User: What is the target?

Model: It is a putative lipoprotein from Pseudomonadota, and the sequence may cover just one domain of it.

User: Here are the sequences, with an antibody Fv as the binder.

Target: MRFTSIVAVCTSLILSGCGAWQAVSDTTVNATKAVFYKQVKVLNVDFKARDSLNPDEKQKPLSVVVRVYQLKDRKAFDTATYNDLLKNDKTVLAQDLLDSHGLVLNPGGAASLSQSMQADTQYVAVAVFFRDATIDANWRRVVAKKSLSADDPLKFELFDNELIAATDVPQERPNK

Starting design: VH: EVQLQESGPSLVKPSQTLSLTCSVTGVKVSERRSNWIRKFPGNKFEYMGYIDPLDEIVYNPSLKSRISFTRDTSKNQFYLKLNSVTTEDTATYYCAINSFKIWGAGTTVTVSS VL: DVVMTQSPVSLPVSLGDQASISCRSSQSLEDKSGNNLLHWFLQKPGQSPKLLIYKASNRFSGVPDRFSGSGSGTDFTFKISRVEAEDLGVYFCFQSLYWPRTFGGGTKLEIK

Predicted complex (target, then binder):
Amino acid sequence: MRFTSIVAVCTSLILSGCGAWQAVSDTTVNATKAVFYKQVKVLNVDFKARDSLNPDEKQKPLSVVVRVYQLKDRKAFDTATYNDLLKNDKTVLAQDLLDSHGLVLNPGGAASLSQSMQADTQYVAVAVFFRDATIDANWRRVVAKKSLSADDPLKFELFDNELIAATDVPQERPNK
Amino acid sequence: EVQLQESGPSLVKPSQTLSLTCSVTGVKVSERRSNWIRKFPGNKFEYMGYIDPLDEIVYNPSLKSRISFTRDTSKNQFYLKLNSVTTEDTATYYCAINSFKIWGAGTTVTVSS
Amino acid sequence: DVVMTQSPVSLPVSLGDQASISCRSSQSLEDKSGNNLLHWFLQKPGQSPKLLIYKASNRFSGVPDRFSGSGSGTDFTFKISRVEAEDLGVYFCFQSLYWPRTFGGGTKLEIK
Repeated sequence: MRFTSIVAVCTSLILSGCGAWQAVSDTTVNATKAVFYKQVKVLNVDFKARDSLNPDEKQKPLSVVVRVYQLKDRKAFDTATYNDLLKNDKTVLAQDLLDSHGLVLNPGGAASLSQSMQADTQYVAVAVFFRDATIDANWRRVVAKKSLSADDPLKFELFDNELIAATDVPQERPNK
Repeated sequence: EVQLQESGPSLVKPSQTLSLTCSVTGVKVSERRSNWIRKFPGNKFEYMGYIDPLDEIVYNPSLKSRISFTRDTSKNQFYLKLNSVTTEDTATYYCAINSFKIWGAGTTVTVSS
Repeated sequence: DVVMTQSPVSLPVSLGDQASISCRSSQSLEDKSGNNLLHWFLQKPGQSPKLLIYKASNRFSGVPDRFSGSGSGTDFTFKISRVEAEDLGVYFCFQSLYWPRTFGGGTKLEIK
């Protein structure tokens, strides 16, 4: 009988069983929520670059520095200038900064980051230091930790001077 | 060297569809955001929209009902179609890439009976 | 749409003069990072537009240092410290913060 094992499990867990049975009921709801929203203990970020990455004035593709931050709060990051983050990120981010990791992304290349999620992390921030920060330069992105998936990496694509989250609607529209 | 060249008719009758081609050399159109801009008589520019490497297409809302962008990566070209033209669509049409750093020479289109 | 108002419409100068062009936007062009997404182009006679200044004050690669931009929010200024003959043409401001992106009406720099 398919329900005999449930009854047997409940019987074998009498002292922890009521708590385990309530925990199983609460755990089932929480496990469903955890599958959708939580259980992100490892920060996984994937970057994929097109051949056109970070071109110079002769249109030669160049490598680019990428930095990934774990933050308690996003305000210092959002208000920092390109040069503040490039030259003084630790000072500018100060107490908001929980973790920092840099990598170099080559034209046509890919890179992955796998780091432990810090306990107090609320936001994951990405900055890409494109050589030519011009009109269309989307050089940074912030993602709330609560919007991350435990099973799917946070994915970005890079082309020209732009950083695009592959899992989002590709183009943020300016406010009307 | 990177070059863009617009091509298409110089004269179109009202109510017809204007079709323009931007031919790209020196870089791949699949790797760049591709833009269309037009300049009306009297030095008034209008940004028409773009198609990007992720196949996102964004139009100026004023044109959204009449305009479409496509591209052909094997020919290294991208295209503009503008339906139901009127004399108000008379302009010089430009294509541009690389965050407006590289423009075509422009092609003048007159809409007239 | 964000309205971009340039003044003057025409700017007659003598070679060697300083030139100053104003651009005012109907909305602040400052983004979340404090960048002002206001840019300046020059279209010389018979040519396509060329980018001169991006994000209010940054000279594009290869642009002479006699060209400068300043301003923030809604009020922006483009200056040429010493006008040369090759600087003649129509100057446009352009905003990229709000969709659709919009241009100013242009300022024609011409000889007196």

Where is the site?

Model: It spans target loops at R50 to S52, Q59, A133 to D136 and P174 to K176, strand residues including E157, F159 and E162, and helical D78 and T79. Numbering runs sequentially along each chain, without an antibody scheme. All structures and binding effects here come from computer prediction, not laboratory measurement. Each step is compared with the reference, the best design so far.

User: Would the variant with heavy-chain V27R and L54Y be a stronger or a weaker candidate for binding?

Model: Much weaker, the prediction suggests. In the reference, heavy-chain V27 rests against target Q59, and heavy-chain L54 against target E157 and I164. The variant has no reliable pose, so its contacts are unknown. Both replacements are larger and more polar, and either might fit poorly.

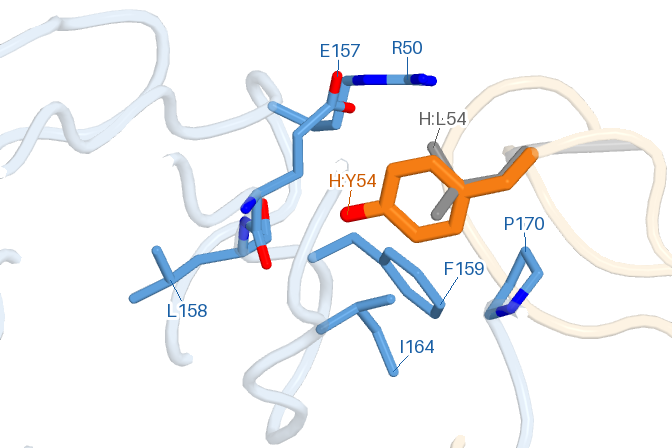
Heavy-chain L54Y is overlaid on the reference pose near target E157, F159 and I164, with the old side chain gray, the new one orange and target residues blue. Throughout, dashed lines are the polar contacts of just the one model drawn; the discussion ignores those that don't recur across predictions.

User: Tell me plainly whether heavy-chain N98D helps or harms binding.

Model: It is predicted to harm it badly. N98, in CDR-H3, hydrogen-bonds to target Q59, and with aspartate the complex cannot be placed with confidence. The shape hardly changes, so the likely trouble is the lost hydrogen-bond donor or the added negative charge.

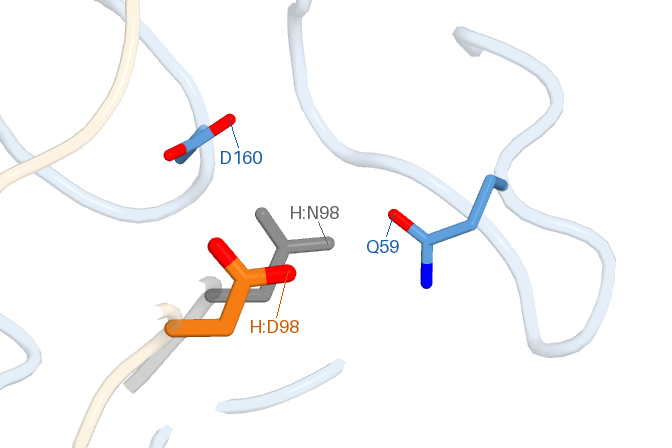
Heavy-chain N98D is shown with target Q59 and D160.

User: What's the effect of heavy-chain R32K and F100Y?

Model: Neutral, as modelled. Heavy-chain R32 lies against target S52, whereas lysine hydrogen-bonds to S52 and Q59 and forms a salt bridge with D160. Heavy-chain Y100 keeps phenylalanine's contact with target I135 and adds a hydrogen bond to D136.

Meanwhile, heavy-chain E31 gains a salt bridge with target R50 but loses a backbone hydrogen bond to S52, and heavy-chain N98 lets go of target Q59. Gains and losses may cancel, and the starting design remains the reference.

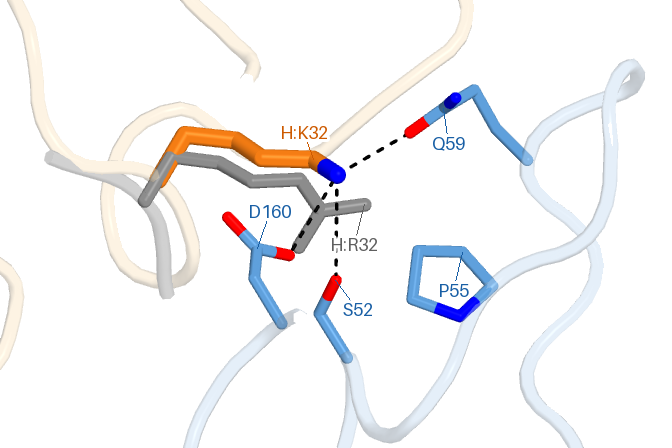
Heavy-chain R32K is shown with target S52, Q59 and D160.

User: Would heavy-chain R32G with L54P make a stronger or a weaker candidate?

Model: Far weaker in the prediction, with no dependable pose. Glycine removes the side chain that meets target S52, and proline restricts the CDR-H2 backbone where leucine meets target E157 and I164. Either could disturb its loop.

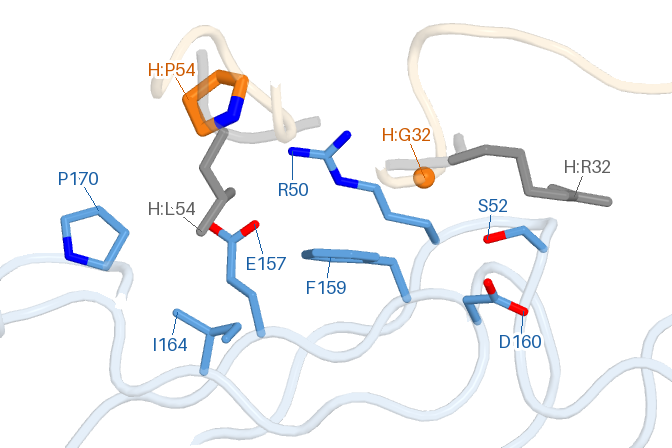
Heavy-chain R32G and L54P are overlaid on the reference pose near target S52, E157 and I164.

User: Do light-chain L37Y and Y54L help or harm?

Model: They help predicted binding, and this variant becomes the reference. Light-chain L37, in CDR-L1, has no lasting target contact, while tyrosine reaches target A137. At light-chain framework position 54, leucine keeps tyrosine's packing against target A133 and T134.

Light-chain S96 gains a hydrogen bond to the backbone of target I135, although light-chain S33 loses its bond to the target D78 backbone and light-chain F41 loses touch with I135. The pair may seat this target loop better, but neither edit can be credited alone.

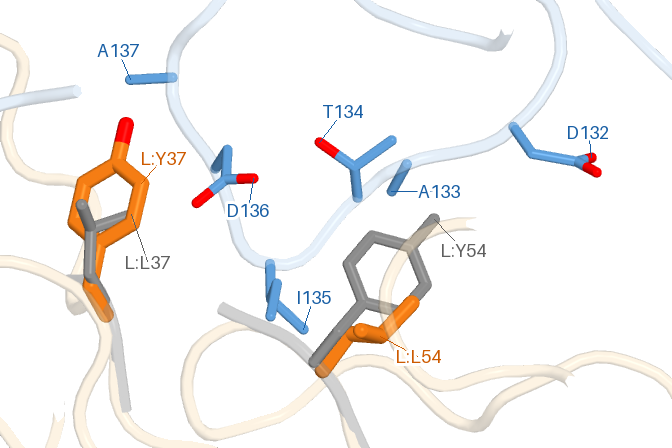
Light-chain L37Y and Y54L are shown with target A133, T134, I135 and A137.

User: What's the effect of light-chain H39F?

Model: Negative, and strongly so in the prediction. H39 lies against target I135, and phenylalanine leaves no trustworthy pose. A hydrophobic ring might seem ideal beside isoleucine, but the position may need histidine's smaller size or its polar nitrogens.

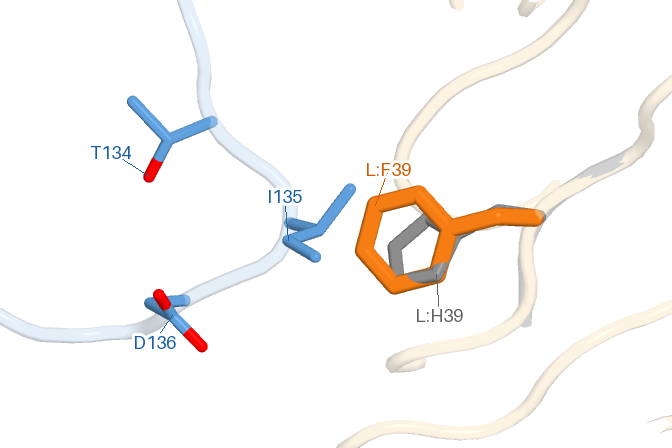
Light-chain H39F is overlaid on the reference pose near target T134, I135 and D136.

User: Would the light-chain L54W variant be stronger or weaker?

Model: Its predicted binding is much weaker. Tryptophan still contacts target A133 and T134 and adds a hydrogen bond to the A133 backbone, while light-chain S33 and F41 recover their earlier contacts. However, light-chain S96 loses its bond to target I135, and light-chain K32 comes near the similarly charged target R74.

The S96 bond is also absent with the original tyrosine, so a large ring here may keep the target loop from settling.

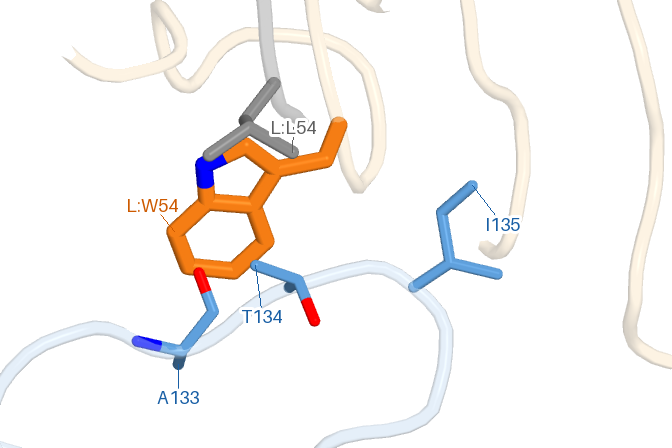
Light-chain L54W is shown with target A133, T134 and I135.

User: Tell me plainly whether light-chain S96Y helps or harms.

Model: It does serious harm to modelled binding, and no reliable pose emerges. This CDR-L3 serine hydrogen-bonds to the backbone of target I135. Tyrosine also has a hydroxyl, but holds it much farther out on a ring that probably lacks room.

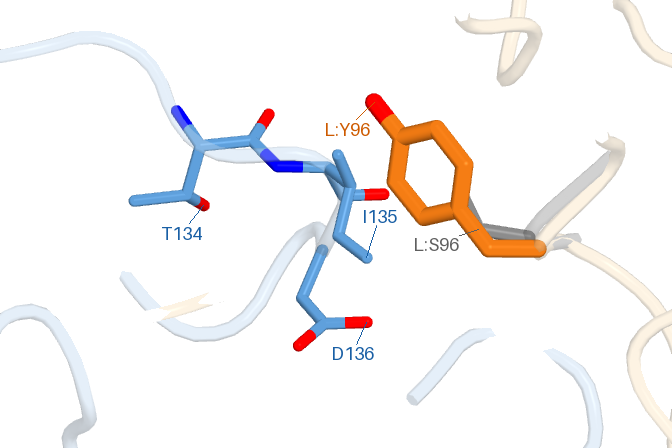
Light-chain S96Y is overlaid on the reference pose near target T134, I135 and D136.

User: What's the effect of heavy-chain Y50L and L54M together with light-chain L54F and S61N?

Model: Strongly negative, as computed. In the reference, heavy-chain Y50 only grazes target P170, as light-chain S61 does target E57. Heavy-chain L54 packs against target E157 and I164, and light-chain L54 against target A133 and T134. The variant's pose is too uncertain to read. Another ring at light-chain 54 is a suspect, but any of these edits could contribute.

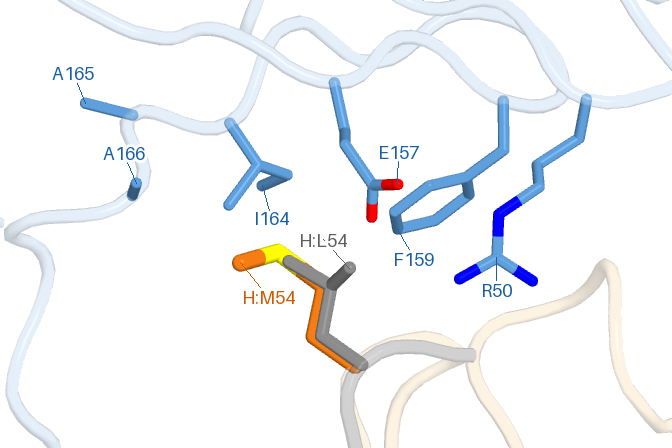
Heavy-chain L54M is shown with target E157, F159 and I164.

User: Would heavy-chain S30D give a stronger or a weaker candidate?

Model: Stronger, by the prediction, and it becomes the reference. This CDR-H1 position keeps its backbone hydrogen bond to target R50. A negative charge near arginine may be favorable, though no salt bridge appears between them. Across the interface, light-chain K32 gains packing and a salt bridge with target D78. The local contacts alone do not explain the improvement.

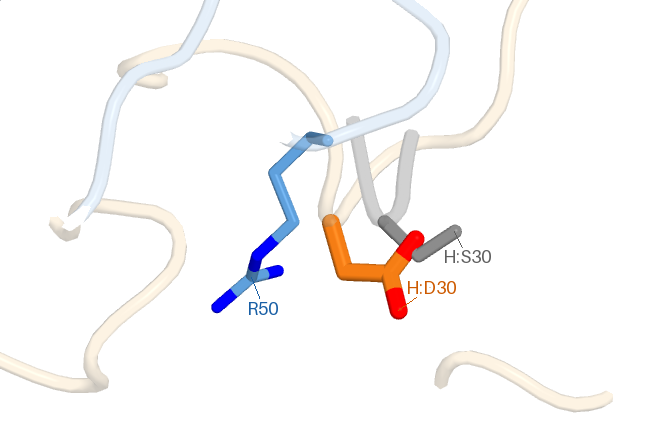
Heavy-chain S30D is shown with target R50.

User: Does light-chain K32Y help or harm?

Model: It harms predicted binding greatly. Lysine lies against target D78 and pairs with its charge, whereas tyrosine merely brushes target T79. Heavy-chain R32 gains contact with target S52, and light-chain S33 bonds to the target D78 backbone, but these apparently cannot make up for the lost salt bridge.

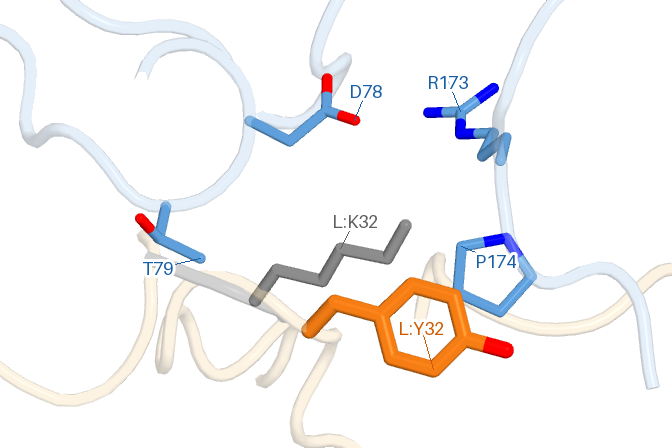
Light-chain K32Y is shown with target D78 and T79.

User: What's the effect of heavy-chain E31T, D52Y and F100W with light-chain L97T?

Model: Sharply negative in the model, with no credible pose. In the reference, heavy-chain E31 packs along target R50 to S52 and hydrogen-bonds to the backbone there, and heavy-chain F100 meets target I135. Heavy-chain D52 and light-chain L97 only skim target F159 and N175, respectively. Threonine may be too short to replace glutamate, or the larger rings may crowd the interface, but the causes cannot be separated.

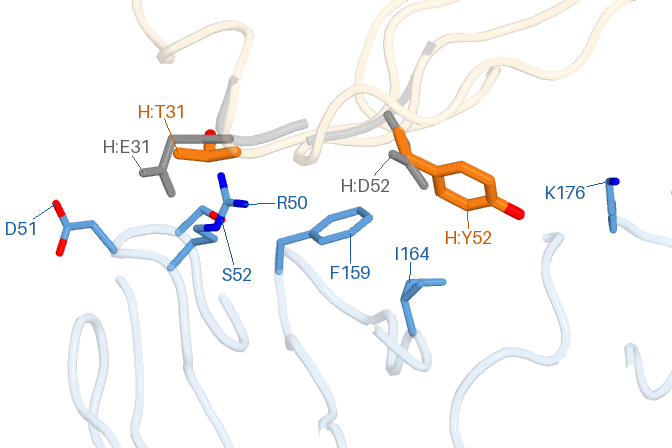
Heavy-chain E31T and D52Y are overlaid on the reference pose near target R50, D51, S52 and F159.

User: Would heavy-chain E31R, R32K and L54N with light-chain Y98L be stronger or weaker?

Model: Much weaker is the prediction, again without a reliable pose. Heavy-chain E31R reverses a charge beside target R50, and heavy-chain L54N puts a polar group where leucine meets target E157 and I164. Both are plausible causes.

Heavy-chain R32 now hydrogen-bonds to target S52 and Q59 and contacts D160, but lysine is tolerated there in an earlier step. Light-chain Y98 has no consistent contact in this reference.

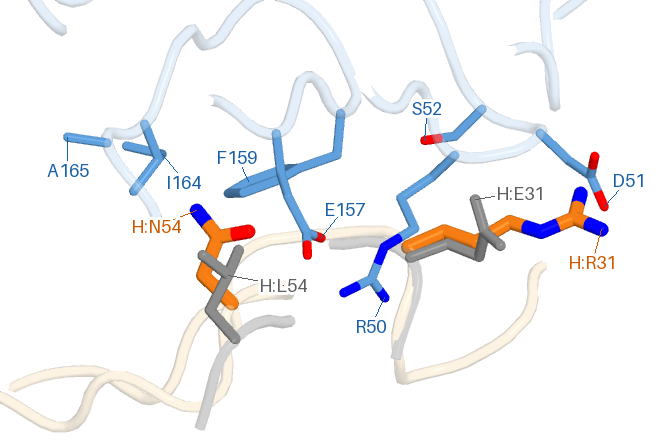
Heavy-chain E31R and L54N are overlaid on the reference pose near target R50, D51, E157 and I164.

User: Tell me plainly whether heavy-chain D52H and E56R with light-chain L54Y and W99Q help or harm.

Model: They harm modelled binding considerably, and the pose moves. Heavy-chain H52 packs more fully against target F159 than aspartate does, and heavy-chain R56 reaches target P170 where glutamate has no steady partner. Light-chain W99Q gives up packing against target P174 and K176.

Light-chain Y54 bonds to the target A133 backbone but lacks leucine's contact with I135. Light-chain S96 again loses its I135 bond, and light-chain Y37 leaves target A137. This echoes the other rings at that position, though the edit is not isolated here.

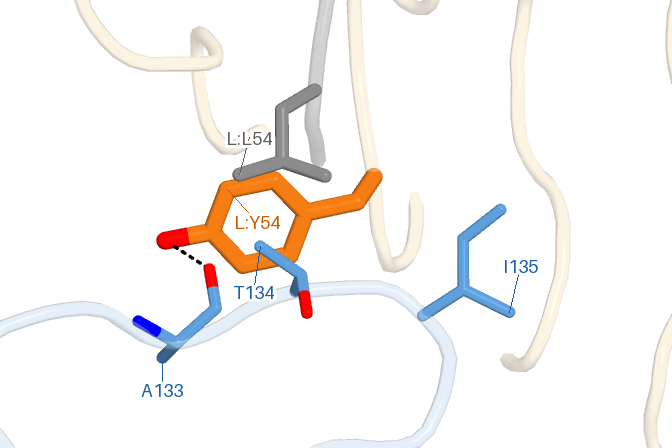
Light-chain L54Y is shown with target A133, T134 and I135.

User: What's the effect of heavy-chain D52N and I57T with light-chain S33A and K55N?

Model: Strongly positive, as predicted, and this variant becomes the reference. The edited residues change their own contacts little. Heavy-chain N52 still grazes target F159, heavy-chain 57 still has no steady partner, and light-chain A33 rests on target T79 as serine does. The faint contact at light-chain 55 moves from target T134 and D136 to A133.

Elsewhere, heavy-chain S99 gains hydrogen bonds to target T134 and the backbone of I135 and D136. Heavy-chain R32 loses its bonds to target S52 and Q59, and heavy-chain E31 stops packing against S52. A closer fit of CDR-H3 may explain the gain, but no single edit can claim it.

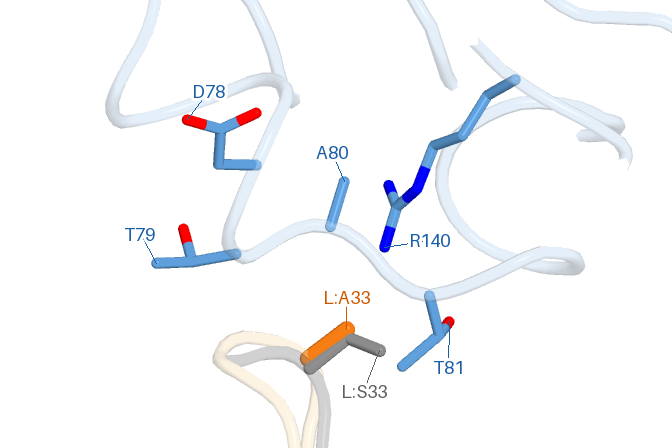
Light-chain S33A is shown with target D78, T79 and R140.

User: Which design is best overall?

Model: The current reference, whose predicted binding is far better than the start's and whose interface is confidently modelled. It carries heavy-chain S30D, D52N and I57T, and light-chain S33A, L37Y, Y54L and K55N.

Final design: VH: EVQLQESGPSLVKPSQTLSLTCSVTGVKVDERRSNWIRKFPGNKFEYMGYINPLDETVYNPSLKSRISFTRDTSKNQFYLKLNSVTTEDTATYYCAINSFKIWGAGTTVTVSS VL: DVVMTQSPVSLPVSLGDQASISCRSSQSLEDKAGNNYLHWFLQKPGQSPKLLILNASNRFSGVPDRFSGSGSGTDFTFKISRVEAEDLGVYFCFQSLYWPRTFGGGTKLEIK

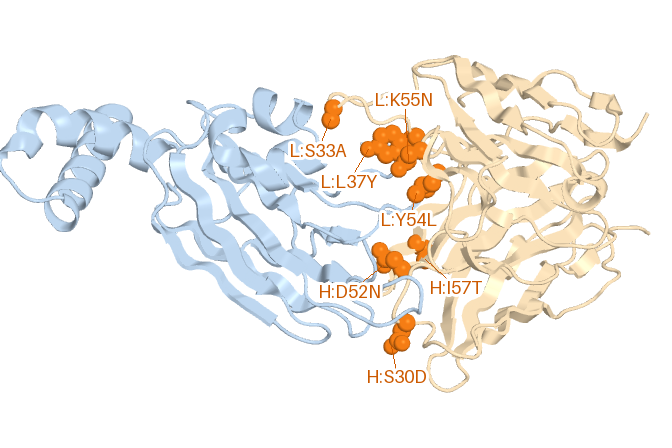
The final complex is shown with the target pale blue, the binder pale orange and side chains that differ from the start as orange spheres.

User: What does this target want from a binder?

Model: The predictions favor a close, largely hydrophobic pocket around target I135, made of heavy-chain F100 and light-chain H39, F41, L51, L54 and F94. Small, polar heavy-chain S99 hydrogen-bonds to the same target loop.

They also favor positive side chains facing the target's acids: heavy-chain R33 at D136 and E162, light-chain R101 at D136, and light-chain K32 at D78. Acidic heavy-chain D30 and E31 line target R50 to S52, and neutral heavy-chain N98 bonds to target Q59. Heavy-chain P53 and L54 cover target F159, and aromatic light-chain Y98 and W99 meet target N175. Replacements of heavy-chain E31 and L54 fare poorly, though always alongside other edits.

The clearest things to avoid are larger rings at light-chain 39, 54 and 96, a negative charge at heavy-chain 98, and trading away the lysine at light-chain 32. In these predictions, an extra hydrogen bond does not appear to pay for a poorer fit around target I135.